The site on this transglycosylase SLT domain-containing protein, from the PVC group, is a mostly helical surface where aliphatic and aromatic side chains lie among charged ones. A binder has to cover the nonpolar patches without stranding those charges away from water. Every structure and outcome described here was computed, so all statements about binding are predictions.

Target: MKQYKGYLEKYSALYRLDWLALAAQAYQESRFDHSLKSPAGAIGIMQLLPQTAAGSPIFISDIRSPENNIRAGAKYMAYLQESCFNDVDLPPEIRWDFTLAAYNMDPGRFAQLRTKARSMGMDPNKWFDNMEFVALKHVGMEPVRYVGNINKYYIAYRMAIDNLQREQEGIDHMRQAITNKP

Starting design, a 64-residue minibinder with two helices: MRYIRITEKEVKILQLPFRYLENDDDDDDEDEEELEEAHKLLDKFFDKEYKEKFEKFEKKEKKK

The first variant carried Tyr20Leu, in the binder's first helix, where the tyrosine lay against target Met1. It performed on a par with the starting design in silico and was not kept. Leucine only grazed target Met1 and Phe32, suggesting that the ring had contributed little.

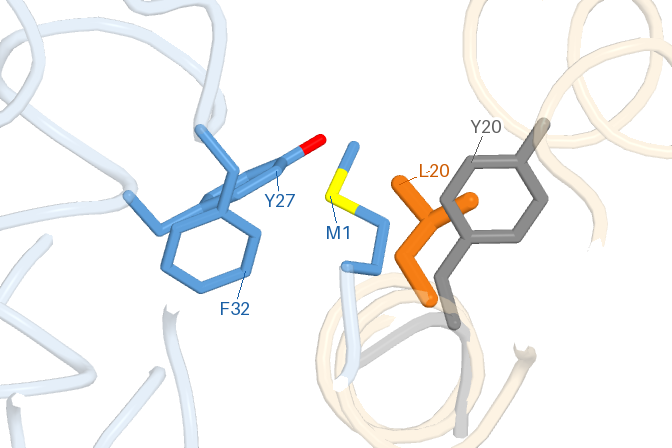
Tyr20Leu beside target Met1, Tyr27 and Phe32, with the old side chain in gray, the new one in orange and target residues in blue. Only one of the repeated predictions is pictured each time, with dashes for its possible hydrogen bonds; only those that persist from model to model count as bonds in the text.

Lys60Trp changed a second-helix residue with no steady target contact. This variant outperformed the starting design in silico and became the best design so far. Tryptophan settled against target Met120 and Met122, whose flexible nonpolar side chains probably suited its broad ring.

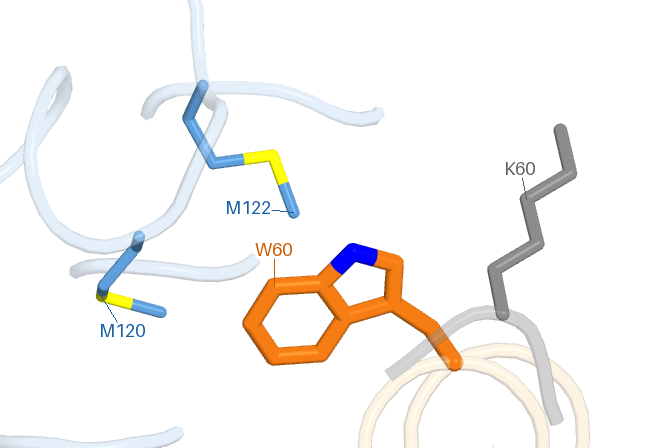
Lys60Trp with target Met120 and Met122.

Ile4Leu altered the binder's N-terminal loop, where isoleucine touched target Lys152 and Ile155. Computed performance was essentially unchanged, and isoleucine stayed. Leucine reached the same partners, so the different branching apparently mattered little.

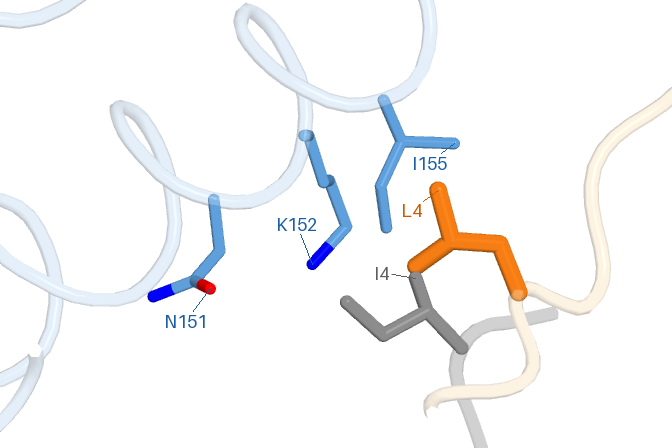
Ile4Leu with target Asn151, Lys152 and Ile155.

Phe57Tyr added a hydroxyl to a second-helix ring resting on target Phe133, Leu136 and Lys137. The variant matched the best design so far in silico and was set aside. Tyrosine kept those contacts, with no evident benefit from its hydroxyl.

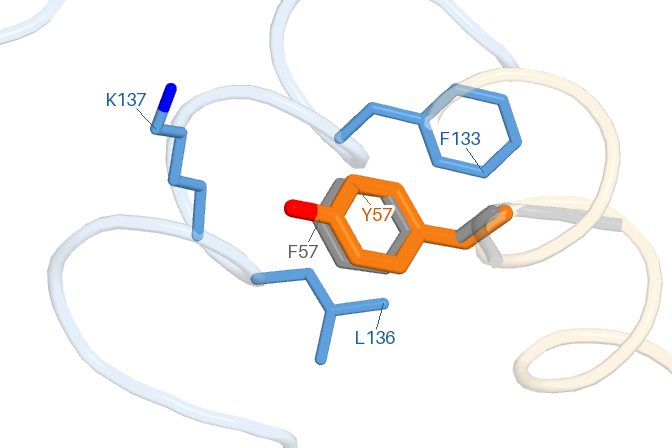
Phe57Tyr with target Phe133, Leu136 and Lys137.

Leu21Gln and Phe46Met came together, one in each helix. The leucine had contacted target Lys5, Leu8 and Phe32, and the phenylalanine target Asn149, Lys152 and Tyr153. In silico, the pair underperformed and was dropped. Gln21 turned to target Lys2, with a backbone hydrogen bond, while Met46 retained only target Lys152. Either loss of packing could have been responsible.

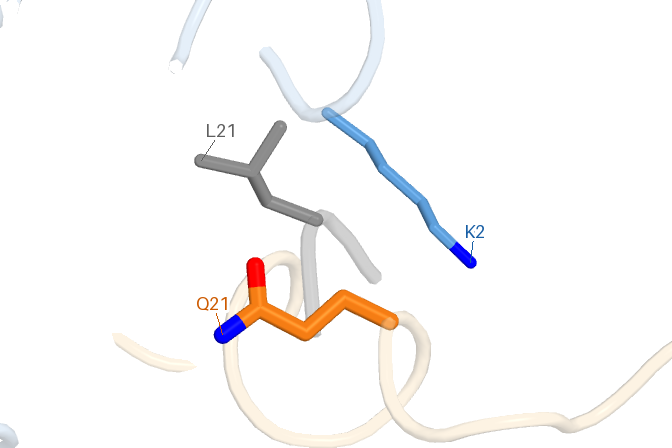
Leu21Gln near target Lys2, with the old binder laid onto the new pose.

Leu21Gln was then tried alone, again replacing the leucine beside target Lys5, Leu8 and Phe32. It underperformed the best design so far in silico, so leucine remained. Glutamine touched target Met1 and hydrogen-bonded to its backbone, which apparently did not repay the lost hydrophobic contacts.

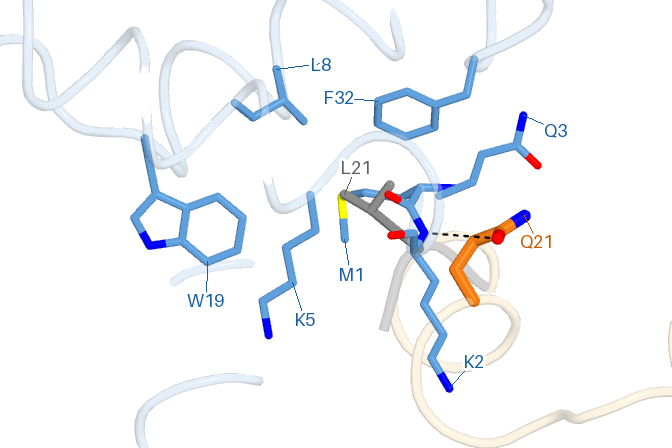
Leu21Gln amid target Met1, Lys5, Leu8, Trp19 and Phe32.

The next variant combined Ile4Leu, at the loop position touching target Lys152 and Ile155, with Glu22Leu, at a first-helix glutamate salt-bridged to target Lys5. It outperformed the best design so far in silico, and both mutations were carried forward. Leu4 added target Asn151, while Leu22 lay against target Lys5, Trp19 and Ile161. Since Ile4Leu alone had been neutral, the likelier cause was Leu22 covering nonpolar surface, although it was never tested separately.

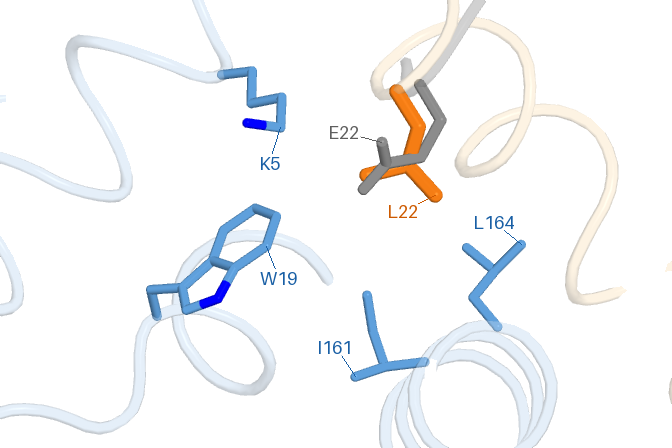
Glu22Leu with target Lys5, Trp19, Ile161 and Leu164.

Leu14Asp changed a first-helix residue nestled against target Lys152, Tyr153 and Ala156. The variant underperformed in silico and was discarded. The pose shifted, leaving aspartate against target Met159, and binder Arg2 lost target Glu93, Phe128 and its salt bridge to Asp97. Burying a carboxylate in the leucine's place was probably too costly, despite the nearby lysine.

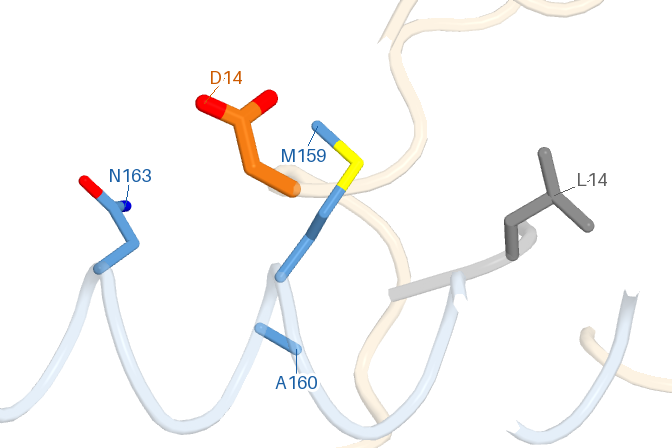
Leu14Asp near target Met159, Ala160 and Asn163, with the old binder laid onto the new pose.

Leu21Gln was next paired with Glu36Asp. The leucine now touched target Met1, Tyr4, Lys5 and Phe32, while the second-helix glutamate had no steady partner. Underperforming in silico, this combination was not adopted. Gln21 touched target Phe32 and hydrogen-bonded to the backbone of target Arg31, and Asp36 made no lasting contact. The result fitted a preference for leucine at position 21, though Glu36Asp was not isolated.

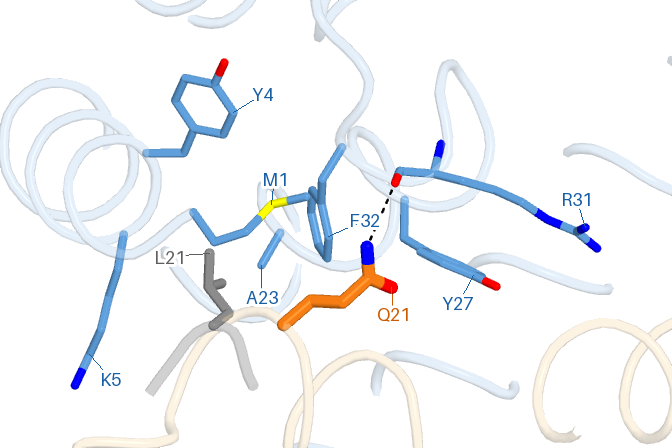
Leu21Gln among target Met1, Tyr4, Lys5, Arg31 and Phe32.

Leu4Ser replaced the loop leucine lying against target Asn151, Lys152 and Ile155. In silico it ran level with the best design so far, which kept its leucine. Serine had no steady contact, but binder Tyr3 and Ile6 moved onto target Ile155, perhaps compensating.

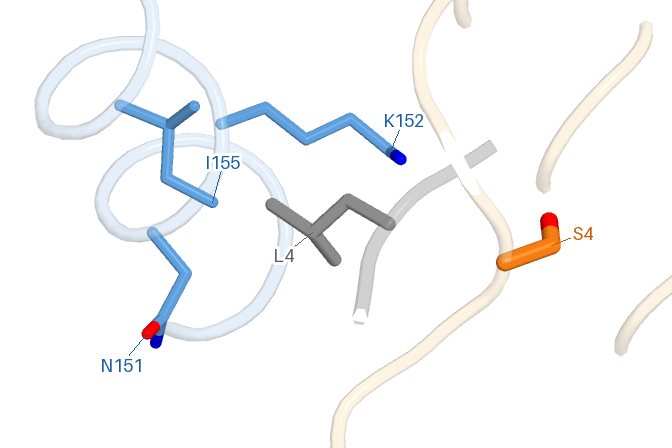
Leu4Ser with target Asn151, Lys152 and Ile155.

Leu4Val changed that same leucine, together with Pro17Ile at a first-helix proline resting on target Tyr27. The variant underperformed in silico, and neither mutation was kept. Val4 contacted target Phe128, Asn151 and Lys152, Ile17 still met target Tyr27, and binder Arg2 lost target Glu93 and Phe128. Position 4 had tolerated even serine, which cast suspicion on Pro17Ile without proving it responsible.

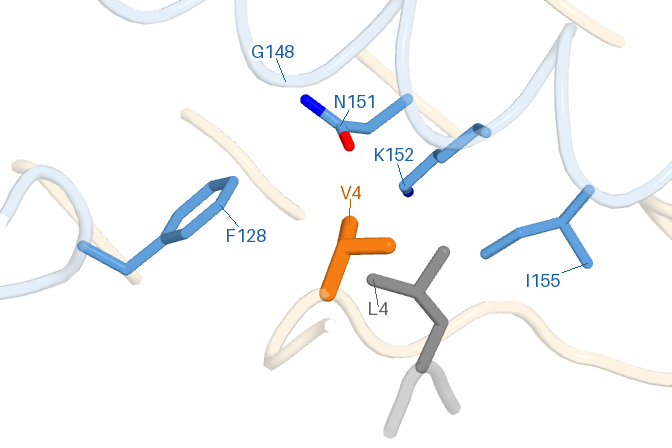
Leu4Val with target Phe128, Asn151, Lys152 and Ile155.

Lys53Gly removed a second-helix side chain that formed salt bridges with target Asp129 and Glu132 and leaned on Phe133. The result underperformed the best design so far in silico, and lysine stayed. Glycine merely brushed target Phe133. The lost charge pairing was a likely cause, possibly compounded by glycine's tendency to loosen helices.

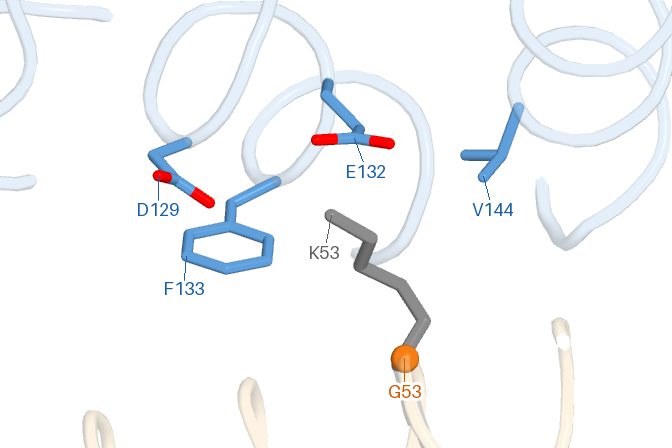
Lys53Gly with target Asp129, Glu132 and Phe133.

His39Trp enlarged a second-helix residue that hydrogen-bonded to target Tyr27 and touched Arg31. This variant underperformed by a wide margin in silico and was rejected. Tryptophan still touched target Arg31, but the hydrogen bond vanished, as did binder Asp43's salt bridge to that arginine. The bulkier ring probably disrupted a closely fitted polar network.

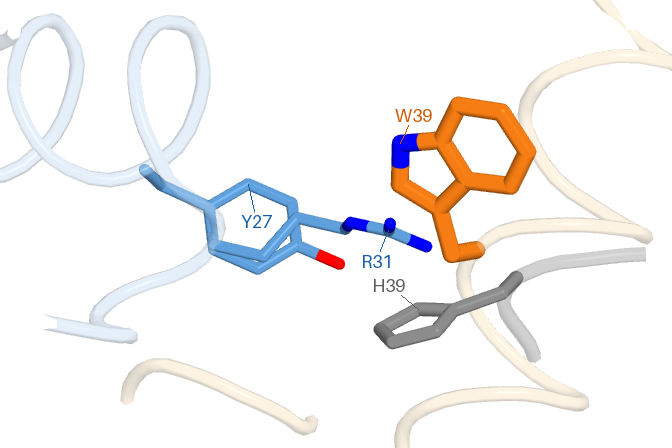
His39Trp with target Tyr27 and Arg31.

Asp24Glu lengthened a residue in the loop between the helices that scarcely reached target Lys2. It made no appreciable difference in silico and was not retained. Glutamate made fuller contact with that lysine, apparently to little effect.

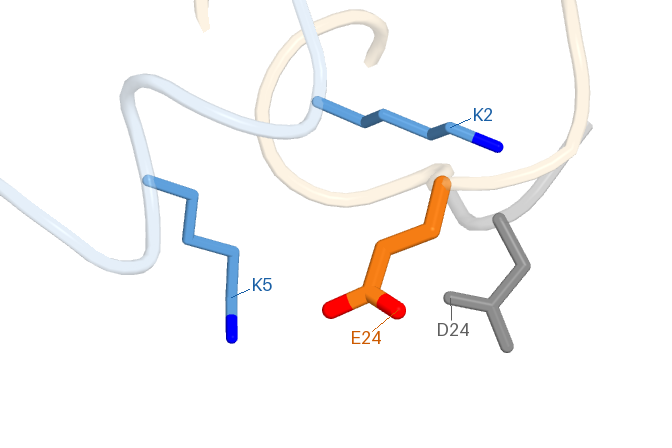
Asp24Glu with target Lys2 and Lys5.

Val11Leu changed a first-helix residue facing target Ala156 and Met159. It outperformed the best design so far in silico and took its place. Leucine kept the same partners, and binder Leu4 gained target Ala156. The contacts explained little, although leucine may have filled the space better and generally favors helices more than valine does.

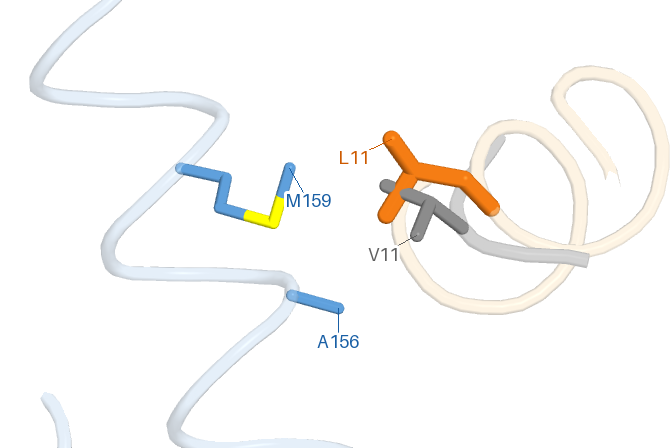
Val11Leu with target Ala156 and Met159.

Tyr3Gly removed an N-terminal loop ring that only skimmed target Ile155. In silico the variant underperformed, so tyrosine was retained. Glycine made no steady contact, and binder Leu4 lost target Ala156. So little direct contact was lost that a more flexible loop seemed the likelier explanation.

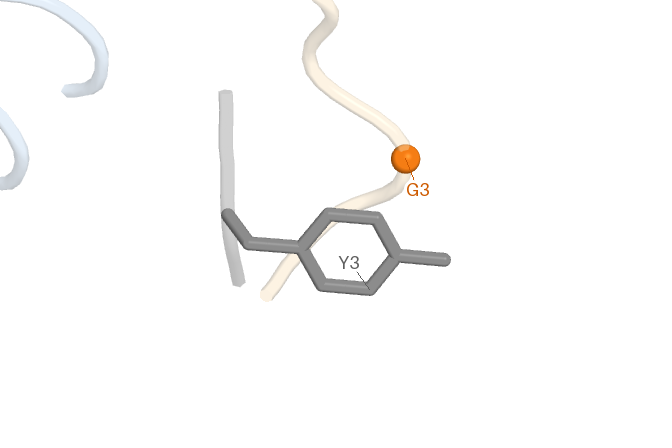
Tyr3Gly, with the old binder laid onto the new pose and no target residue close enough to be drawn.

The best design overall carried Ile4Leu, Val11Leu, Glu22Leu and Lys60Trp. It far outperformed the starting design in silico, and its interface was predicted with confidence.

Final design: MRYLRITEKELKILQLPFRYLLNDDDDDDEDEEELEEAHKLLDKFFDKEYKEKFEKFEKWEKKK

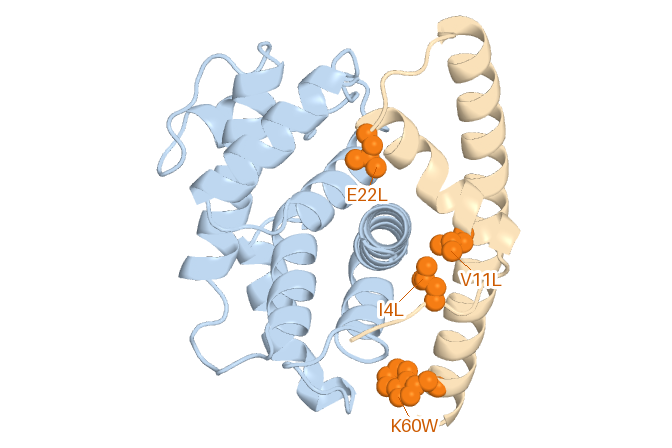
The whole final complex, with the target in pale blue, the binder in pale orange and side chains that differ from the start as orange spheres.

The predictions favored nonpolar side chains along the binder's first helix: Leu11 and Leu14 around target Ala156, Leu21 at target Phe32, and probably Leu22 at target Trp19. On the second helix, they favored tryptophan at position 60 over the target's methionine pair and accepted phenylalanine or tyrosine at 57. Binder Phe18, Phe46, Tyr50 and Phe54 also carried much of the modelled interface, though none was varied alone.

The favored polar residues had specific partners, with binder His39 hydrogen-bonded to target Tyr27 and binder Lys53 paired with target Asp129 and Glu132. Binder positions 4, 20 and 24 tolerated the single mutations tried. The predictions argued against aspartate at 14, glutamine at 21, glycine at 3 or 53, and especially tryptophan at 39.